The target is Group-specific protein, from Bacillus.

Target sequence: MKGEVINMPPKPPKPKGPQTLSTGILRRHSNVVFITVDVMNVDPNNVHSVAVQMFDWSSNLPVVIPLLTPSIQFVSPNQAVFFFSDSLPLNLRVYEVRIVHPGDEDVVINVSGISGNPIFDPKEVDTVLQHDLVKLKLE

Starting antibody Fv, with heavy and light chains each numbered sequentially: VH: QVQLVQSGAEVKKPGASVKVSCKAFGYTFTTYYIHWVRQAPGQGLEWVGWINPGSGNTNYAQKFQGRVTMTRDTSISTAYMELSRLRSDDTAVYYCARLGPWSGPTNYFAYWGQGTMVTVSS VL: DIQMTQSPSSVSASVGDRVTIACRASQSFDNFLNWYQQRPGKAPQLLIYAASTLQSGVPSRFSGSGSGTDFTLTINSLQPEDFATYYCQQTAEMPLTFGGGTKLEIK

The two are predicted to dock like this:
């Protein structure tokens, strides 16, 4: 007879609230004109906050890349929001995307570099799926 | 400098509607959400909703769903909140507010409009 | 929704006093809490974000602490301009919610 459920220790509480994630430095594909961050919220109940900042590291120091979209967005239940950089300058060679993820597993965030108008093709070499994002400890 | 400037005080009868404006200065209007927060006389702060001025997407507190409409005109960097079917308990100061810039994992209302008093009385 | 409970609802104090205001969350979160000051007839103004970080231009007599569910705002050596109402606000999840406020009055 199987005894009873083994007395497993309670799982430690997950950290609640936002975490800062990073792509690290990515080398730009020559056709990439915009960087995008695509946010999916499959939480059926809650709105989540996501923040994005992008850095040009081509000078070996971080320089903020302007966004066309709000840098802090709220994603409603069962919806998506999208972040877009401004058109990247021709001399930008390497960049980083930082994301403040809400910490909820129902929010999934991917990064893509895309070509410009009219095609907007994603480039695989400039794509970072959420599980490849690195957690940063800031401060 | 970032500044939010709201329209003037309004006196309304029950059942009417009111539309409050919030004009943004000192930043690119479409790159930050505008939130609306109200405060009844002698009471605390109550979140009403937000608008993404780039997309026009909105979200309203459940209490206001069906009575509030938030819009914007990007050509004049102005957000609007319209509240319909007014009743006496809608008497409040209505604020627009904007979050501060990204500075780590937290959000905060760094910039507030001066407030618009809306009085609903017979 | 995360509910925020402030205590006390009001405090009477004298210039020079040290005052502590508490804010308790219905759910645990890290340091995703802000403090606002509202003077009579004025819009709220941010004092502290991320539980303990002072906003630019805020006097050092203000300090914040706490994490999880229990947060405090402390004002050392009260000044006449500090008599106002203070609100906490959680930013861990939407909707963003405020405490009920603590009115600080001159004794």
């Amino acid at each position: 007879m199987k005894g009873e459920v083994i007395n497993m220790p309670p799982k430690p509480p997950k950290p609640k609230g936002p975490q800062t994630l990073s792509t690290g430095i990515l080398r730009r594909h020559s056709n990439v004109v915009f960087i995008t961050v695509d946010v999916m919220n499959v939480d059926p109940n809650n709105v989540h906050s996501v923040a994005v900042q992008m850095f040009d590291w081509s000078s070996n120091l971080p320089v903020v890349i302007p966004l066309l979209t709000p840098s802090i967005q709220f994603v409603s239940p069962n919806q998506a929001v999208f972040f877009f950089s401004d058109s990247l300058p021709l001399n930008l060679r390497v960049y980083e995307v930082r994301i403040v993820h809400p910490g909820d597993e129902d929010v999934v965030i991917n990064v893509s570099g895309i070509s410009g108008n009219p095609i907007f093709d994603p480039k695989e070499v400039d794509t970072v799926l959420q599980h490849d994002l690195v957690k940063l400890k800031l401060e | 400098q970032v500044q939010l400037v709201q329209s003037g005080a309004e006196v309304k009868k029950p059942g009417a509607s009111v539309k409050v404006s919030c004009k943004a200065f000192g930043y690119t209007f479409t790159t930050y959400y505008i939130h609306w927060v109200r405060q009844a006389p002698g009471q605390g702060l109550e979140w009403v909703g937000w608008i993404n001025p780039g997309s026009g997407n909105t979200n309203y507190a459940q209490k206001f769903q069906g009575r509030v409409t938030m819009t914007r005109d990007t050509s004049i960097s102005t957000a609007y909140m319209e509240l319909s079917r007014l009743r006496s308990d809608d008497t409040a100061v209505y604020y627009c507010a904007r979050l501060g810039p990204w500075s780590g994992p937290t959000n905060y209302f760094a910039y507030w409009g001066q407030g618009t008093m809306v009085t609903v009385s017979s | 929704d995360i509910q925020m409970t402030q205590s006390p609802s009001s405090v009477s104090a004298s210039v020079g006093d040290r005052v502590t205001i508490a804010c308790r969350a219905s759910q645990s979160f890290d340091n995703f809490l802000n403090w606002y000051q509202q003077r009579p007839g004025k819009a709220p103004q941010l004092l502290i974000y991320a539980a303990s970080t002072l906003q630019s231009g805020v006097p050092s007599r203000f300090s914040g602490s706490g994490s999880g569910t229990d947060f405090t705002l402390t004002i050392n050596s009260l000044q006449p301009e500090d008599f106002a109402t203070y609100y906490c606000q959680q930013t861990a999840e939407m909707p963003l919610t405020f405490g009920g406020g603590t009115k600080l009055e001159i004794k």

Every structure and outcome here is computed, and none is measured.

## Round 1: Heavy 33

Is valine in place of heavy Tyr33 favourable or unfavourable for binding?

Prediction: Strongly unfavourable. In CDR-H1, the tyrosine rests against target Pro70, Gln73 and Phe74 and hydrogen-bonds to the backbone of Phe74. With valine, the antibody cannot be placed reliably on the target, probably because this short side chain has neither the ring's reach nor its hydroxyl. The starting design remains the running best.

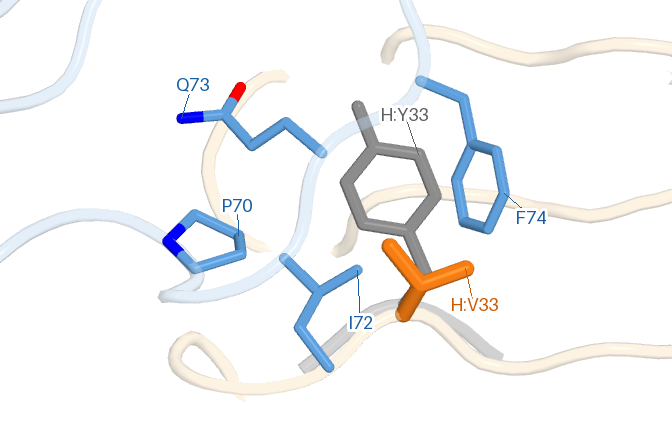
Valine (orange) in place of heavy Tyr33 (gray), overlaid on the earlier pose, with target Pro70, Ile72, Gln73 and Phe74 in blue. In every panel, a dashed line is a polar contact in that particular model; the description keeps to bonds found in a majority of the models.

## Round 2: Heavy 33 and 102

In which direction do tryptophan in place of heavy Tyr33 and leucine in place of heavy Trp102 push binding?

Prediction: Sharply downward, so neither is kept. Heavy Trp102, in CDR-H3, lies against target Ala51, Gln53 and Val100. The variant gives no dependable pose for comparison. Tryptophan may be unable to reproduce the hydrogen bond of heavy Tyr33, but either mutation could be responsible.

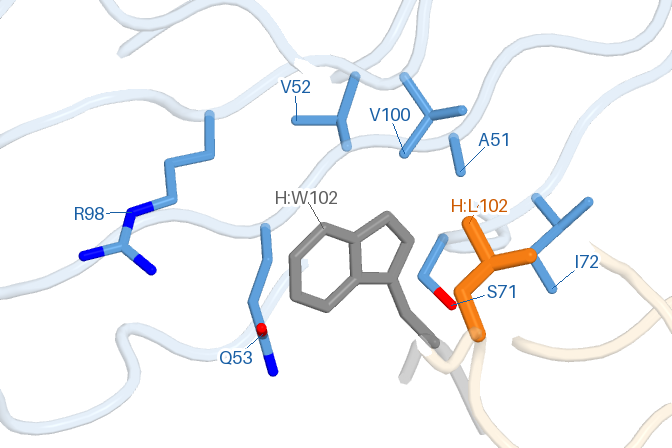
Leucine in place of heavy Trp102, overlaid on the earlier pose near target Ala51, Gln53 and Val100.

## Round 3: Heavy 102

Does isoleucine in place of heavy Trp102 give the target a stronger partner than the running best?

Prediction: Yes, a stronger partner. Isoleucine keeps the contacts with target Ala51 and Gln53, gives up Val100, and adds Val52, Ser71 and Ile72. A compact, branched hydrophobic side chain seems to fit these strands better than a broad indole ring. Heavy Ile102 is carried forward.

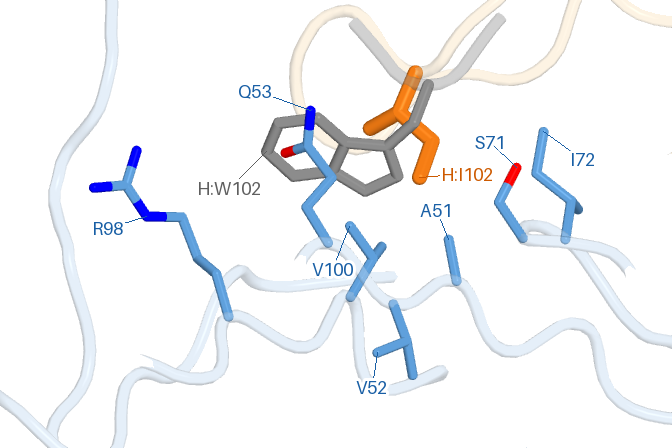
Isoleucine in place of heavy Trp102, with target Ala51, Val52, Gln53, Ser71 and Ile72.

## Round 4: Heavy 54 and 105

Would tyrosine in place of heavy Gly54 and valine in place of heavy Pro105 raise or lower binding?

Prediction: Raise it, most likely. The CDR-H2 glycine has no lasting contact, whereas tyrosine covers a largely hydrophobic patch of target Leu68, Thr69, Pro70 and Phe84. In CDR-H3, valine keeps proline's contact with target Pro18 and adds Gln19 and Val100. Heavy Asn52 also gains a hydrogen bond to target Gln73. Both mutations plausibly contribute, and both join the running best.

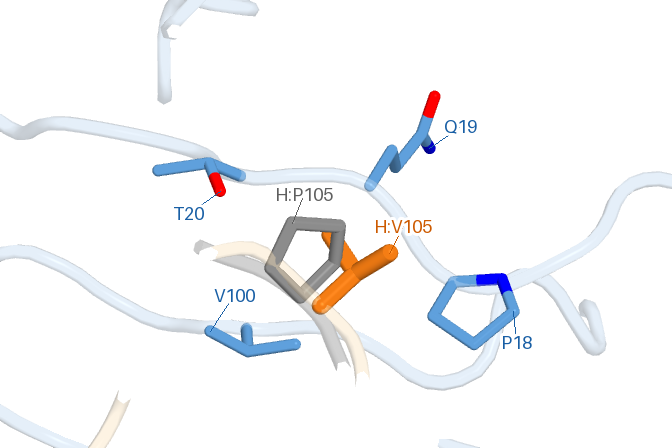
Valine in place of heavy Pro105, with target Pro18, Gln19, Thr20 and Val100.

## Round 5: Heavy 50 and 54

Which label fits phenylalanine in place of heavy Trp50 together with threonine in place of heavy Tyr54: beneficial, detrimental or neutral?

Prediction: Detrimental, so the pair is dropped. Phenylalanine, in CDR-H2, still meets target Phe74 and adds Val47, but threonine only grazes target Leu68 and Pro70. Heavy Asn52 loses its packing against target Pro70, and heavy Val105 loses target Pro18 and Val100. New contacts elsewhere, including a hydrogen bond from heavy Asn59 to target Ser76, apparently do not compensate.

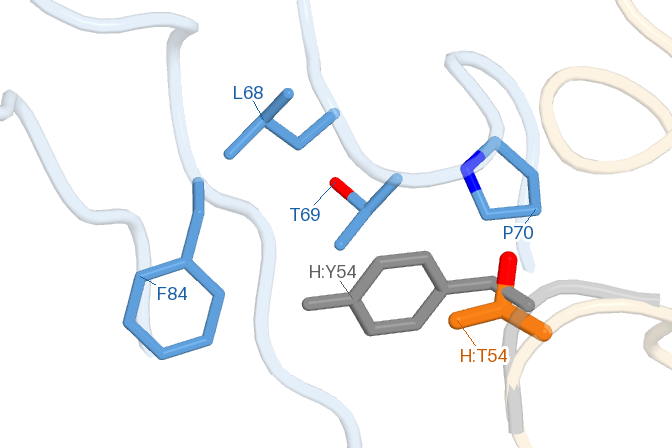
Threonine in place of heavy Tyr54, with target Leu68, Thr69, Pro70 and Phe84.

## Round 6: Heavy 31 and 54

If asparagine in place of heavy Thr31 and glycine in place of heavy Tyr54 were the only differences from the running best, would binding remain the same?

Prediction: No, it would decrease greatly. Heavy position 31, in CDR-H1, keeps its hydrogen bond to target Ser71, which needs only backbone atoms. Glycine, however, vacates the patch around target Leu68 and Phe84, and heavy Asn52 loses its bond to target Gln73. The missing ring is the likelier cause, though it is not tested alone. Neither mutation is kept.

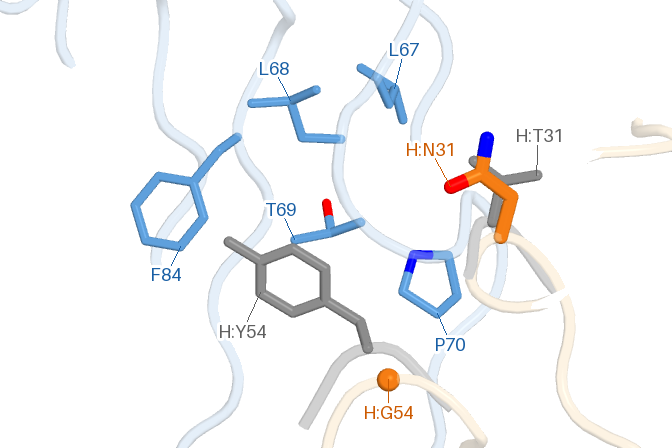
Asparagine in place of heavy Thr31 and glycine in place of heavy Tyr54, with target Leu68, Pro70 and Phe84.

## Round 7: Heavy 33 and 107

Are arginine in place of heavy Tyr33 and glycine in place of heavy Asn107 together favourable or unfavourable?

Prediction: Very unfavourable, and the running best stands. The pair removes two hydrogen-bonding side chains: the tyrosine that reaches target Phe74 and the CDR-H3 asparagine that reaches target Ser49. No trustworthy pose emerges, so the cost cannot be divided between them.

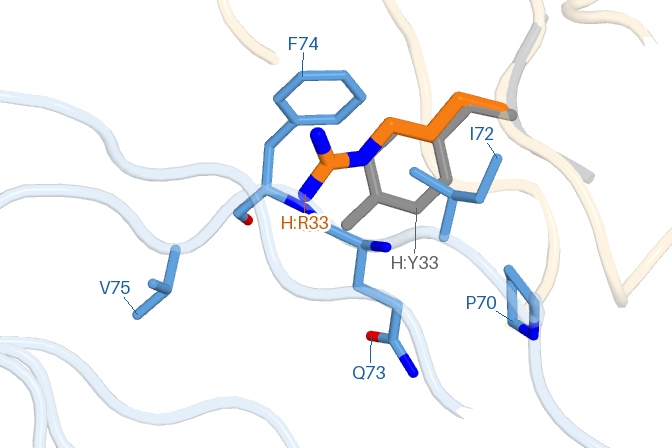
Arginine in place of heavy Tyr33, overlaid on the earlier pose near target Pro70, Gln73 and Phe74.

## Round 8: Heavy 32

Which way does arginine in place of heavy Tyr32 push binding?

Prediction: Steeply downward, so tyrosine stays. This CDR-H1 ring only brushes target Pro70 and Ser71, while arginine forms a hydrogen bond to Ser71. The contacts do not explain the drop. The ring may support the shape of its loop, or a charge may be costly to bury here.

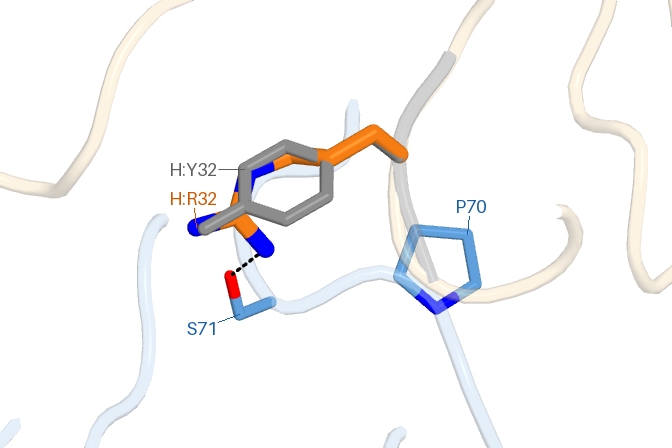
Arginine in place of heavy Tyr32, with target Pro70 and Ser71.

## Round 9: Light 32 and 96

Do glutamate in place of light Phe32 and phenylalanine in place of light Leu96 give the target a stronger partner?

Prediction: Yes, a stronger one, and both are carried forward. In CDR-L1, the old ring leans on target Pro18, which glutamate hardly reaches. In CDR-L3, leucine makes no consistent contact, but phenylalanine joins the residues surrounding target Phe74. That aromatic packing is the likelier source of the gain, although neither mutation is isolated.

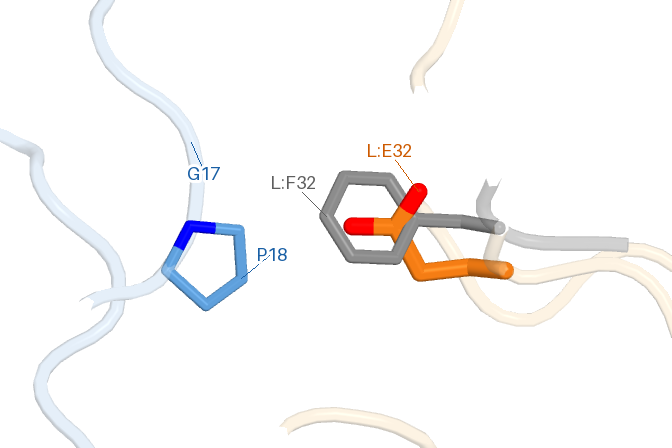
Glutamate in place of light Phe32, with target Gly17 and Pro18.

## Round 10: Light 28

Relative to the running best, would isoleucine in place of light Ser28 raise or lower binding?

Prediction: Neither; it would likely leave binding about unchanged. The CDR-L1 serine has no stable contact, and isoleucine reaches target Pro13. A contact so far toward the edge of the site may be worth little. Serine is retained.

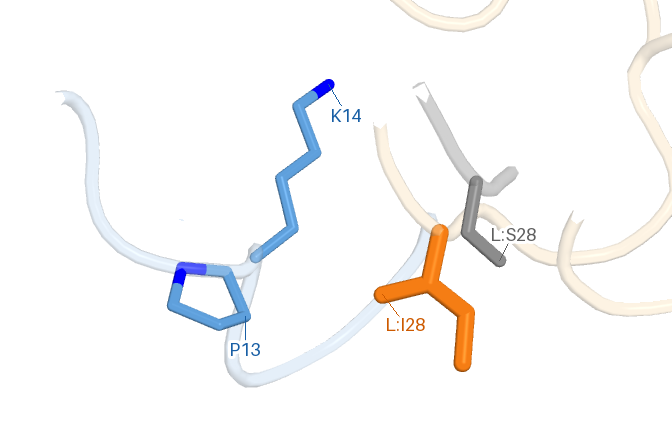
Isoleucine in place of light Ser28, with target Pro13 and Lys14.

## Round 11: Heavy 33

On its own, is arginine in place of heavy Tyr33 beneficial, detrimental or neutral?

Prediction: Highly detrimental, and it is discarded. Even with heavy Asn107 intact, the complex has no convincing pose. Arginine can donate hydrogen bonds, but its flexible, charged side chain probably substitutes poorly for a ring lying across target Pro70, Gln73 and Phe74.

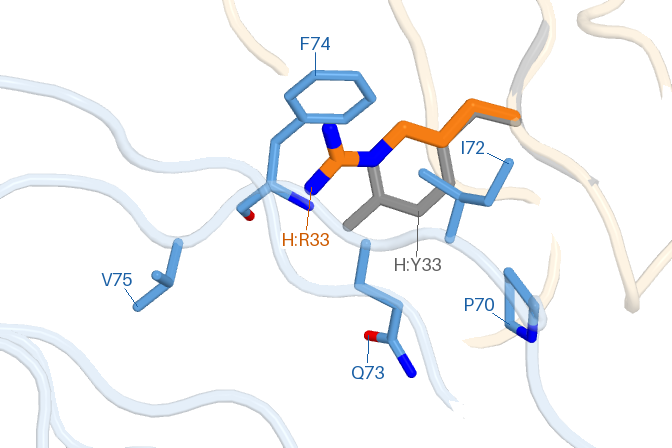
Arginine in place of heavy Tyr33, superimposed on the earlier pose beside target Pro70, Gln73 and Phe74.

## Round 12: Heavy 33 and 59

With glutamine in place of heavy Tyr33 and serine in place of heavy Asn59, would binding remain the same?

Prediction: No, it would fall substantially. Glutamine still meets target Pro70 and Phe74, but loses the Gln73 contact and the hydrogen bond to the Phe74 backbone. In CDR-H2, serine gives up only faint contacts with target Val47 and Ser76. This points toward the tyrosine as the greater loss. Both mutations are set aside.

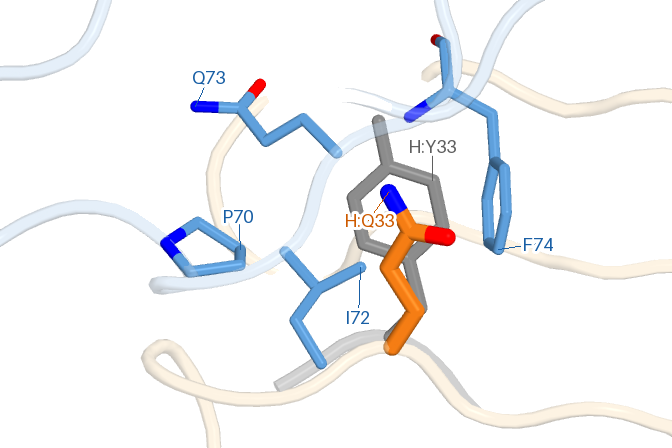
Glutamine in place of heavy Tyr33, with target Pro70, Ile72, Gln73 and Phe74.

## Round 13: Heavy 30 and 33

Is tyrosine in place of heavy Thr30, combined with glycine in place of heavy Tyr33, favourable or unfavourable?

Prediction: Severely unfavourable, so neither is adopted. The CDR-H1 threonine skims target Leu68, Thr69 and Pro70, and the variant's pose is too uncertain to show what a ring does there. Glycine removes the whole side chain facing target Phe74, which could be enough to explain the result.

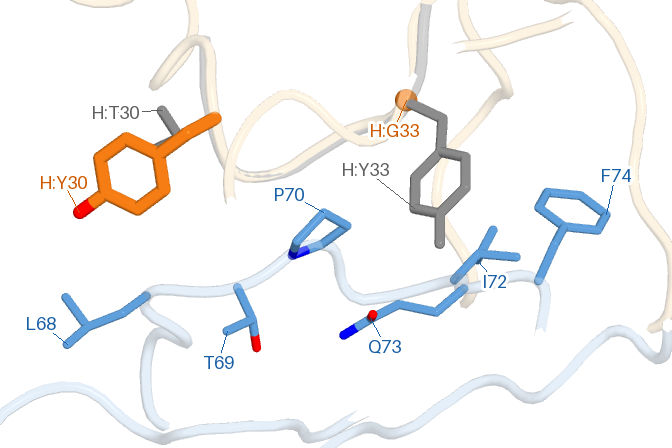
Tyrosine in place of heavy Thr30 and glycine in place of heavy Tyr33, overlaid on the earlier pose near target Leu68, Pro70 and Phe74.

## Round 14: Heavy 54

In which direction does phenylalanine in place of heavy Tyr54 push binding?

Prediction: Nowhere; it stays roughly put. Phenylalanine covers target Leu68, Thr69, Pro70 and Phe84 just as tyrosine does. This suggests that the ring does the work here and the hydroxyl is dispensable. The running best keeps tyrosine.

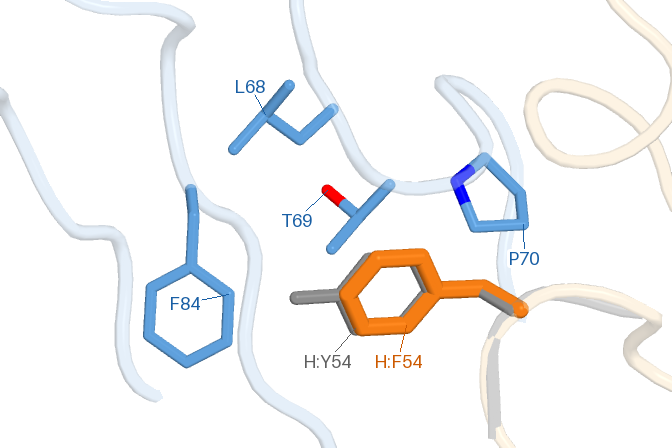
Phenylalanine in place of heavy Tyr54, with target Leu68, Thr69, Pro70 and Phe84.

## Round 15: Heavy 54 and 102

Do threonine in place of heavy Tyr54 and glutamate in place of heavy Ile102 make a stronger partner than the running best?

Prediction: No, a much weaker one. Threonine makes only glancing contact with the patch the ring covers. Glutamate keeps no steady hold on the surface around target Ala51 and Ile72, and heavy Val105 loses target Val100. A short side chain at one site and a charge at the other probably leave hydrophobic surface poorly covered. Neither is kept.

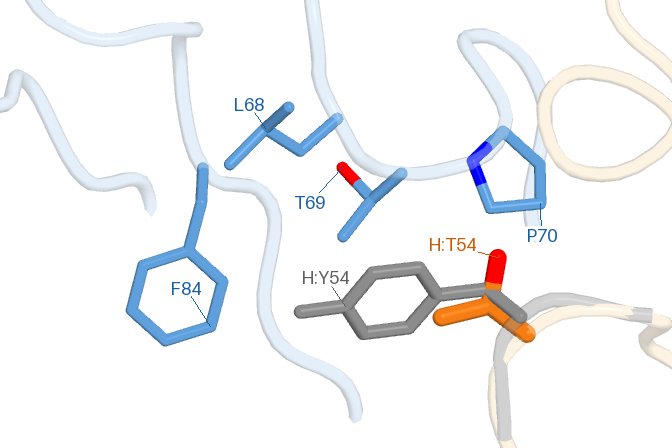
Threonine in place of heavy Tyr54, beside target Leu68, Thr69, Pro70 and Phe84.

## Round 16: Heavy 32 and 102

Would glycine in place of heavy Tyr32 and threonine in place of heavy Ile102 raise or lower binding?

Prediction: Lower it greatly, most likely, so the running best is unchanged. Threonine trades isoleucine's broad packing for a hydrogen bond to target Ser71, and glycine retains only a slight touch on target Pro70. Heavy Thr31 loses its backbone bond to target Ser71, and heavy Tyr54 loses target Pro70, perhaps because the loops shift. Heavy Thr30 gains a bond to the backbone of target Leu68 and heavy Asn107 meets target Phe74, apparently without making up the difference.

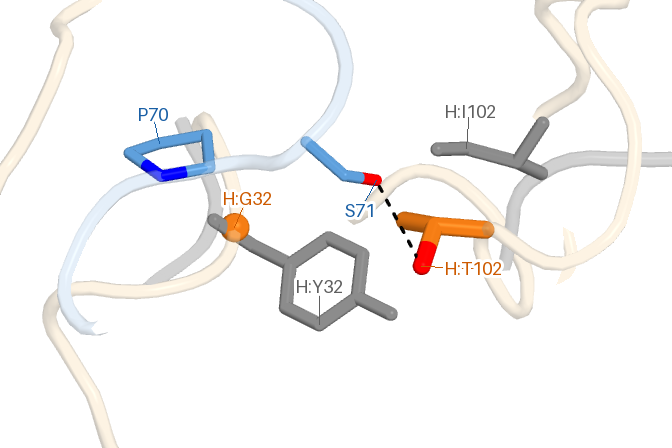
Glycine in place of heavy Tyr32 and threonine in place of heavy Ile102, with the old binder overlaid on the new pose near target Pro70 and Ser71.

## The overall best

The design from round 9 is the best, and is predicted to bind far better than the start. It carries heavy Tyr54, Ile102 and Val105 with light Glu32 and Phe96, and its interface is modelled with confidence.

Final sequence: VH: QVQLVQSGAEVKKPGASVKVSCKAFGYTFTTYYIHWVRQAPGQGLEWVGWINPYSGNTNYAQKFQGRVTMTRDTSISTAYMELSRLRSDDTAVYYCARLGPISGVTNYFAYWGQGTMVTVSS VL: DIQMTQSPSSVSASVGDRVTIACRASQSFDNELNWYQQRPGKAPQLLIYAASTLQSGVPSRFSGSGSGTDFTLTINSLQPEDFATYYCQQTAEMPFTFGGGTKLEIK

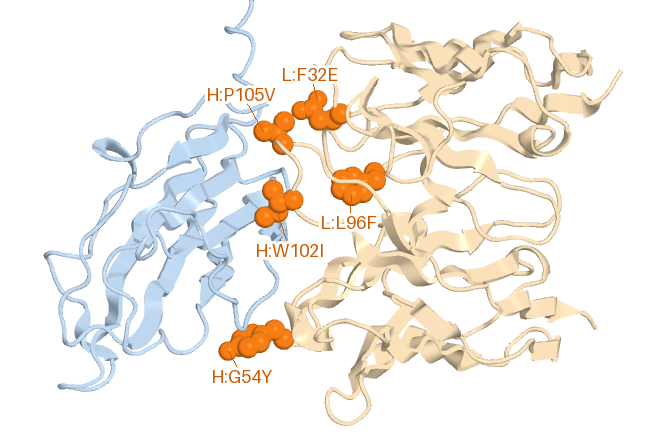
The whole final complex, with the target pale blue, the binder pale orange and side chains that differ from the start as orange spheres.

## What this target wants

The predictions favour a binder that surrounds target Phe74, here with heavy Tyr33, His35, Trp50 and Leu99 and light Met94 and Phe96. Heavy Tyr33 appears central, supplying both a ring and a hydrogen bond to the target backbone, and every variant that replaces it fares far worse.

Nearby, they favour tyrosine or phenylalanine at heavy 54, over target Leu68, Pro70 and Phe84, and a compact hydrophobic isoleucine at heavy 102, against target Ala51, Val52 and Ile72. Heavy Val105 covers target Pro18 and Val100, though its benefit, like that of each retained light mutation, is seen only in a pair. Heavy Thr31, Asn52 and Asn107 add hydrogen bonds to target Ser71, Gln73 and Ser49, respectively.

The predictions argue against replacing heavy Tyr33 or Tyr32, shrinking heavy 54, or putting a polar or charged side chain at heavy 102. On this surface, they favour keeping aromatic and hydrophobic packing over trading it for a new hydrogen bond.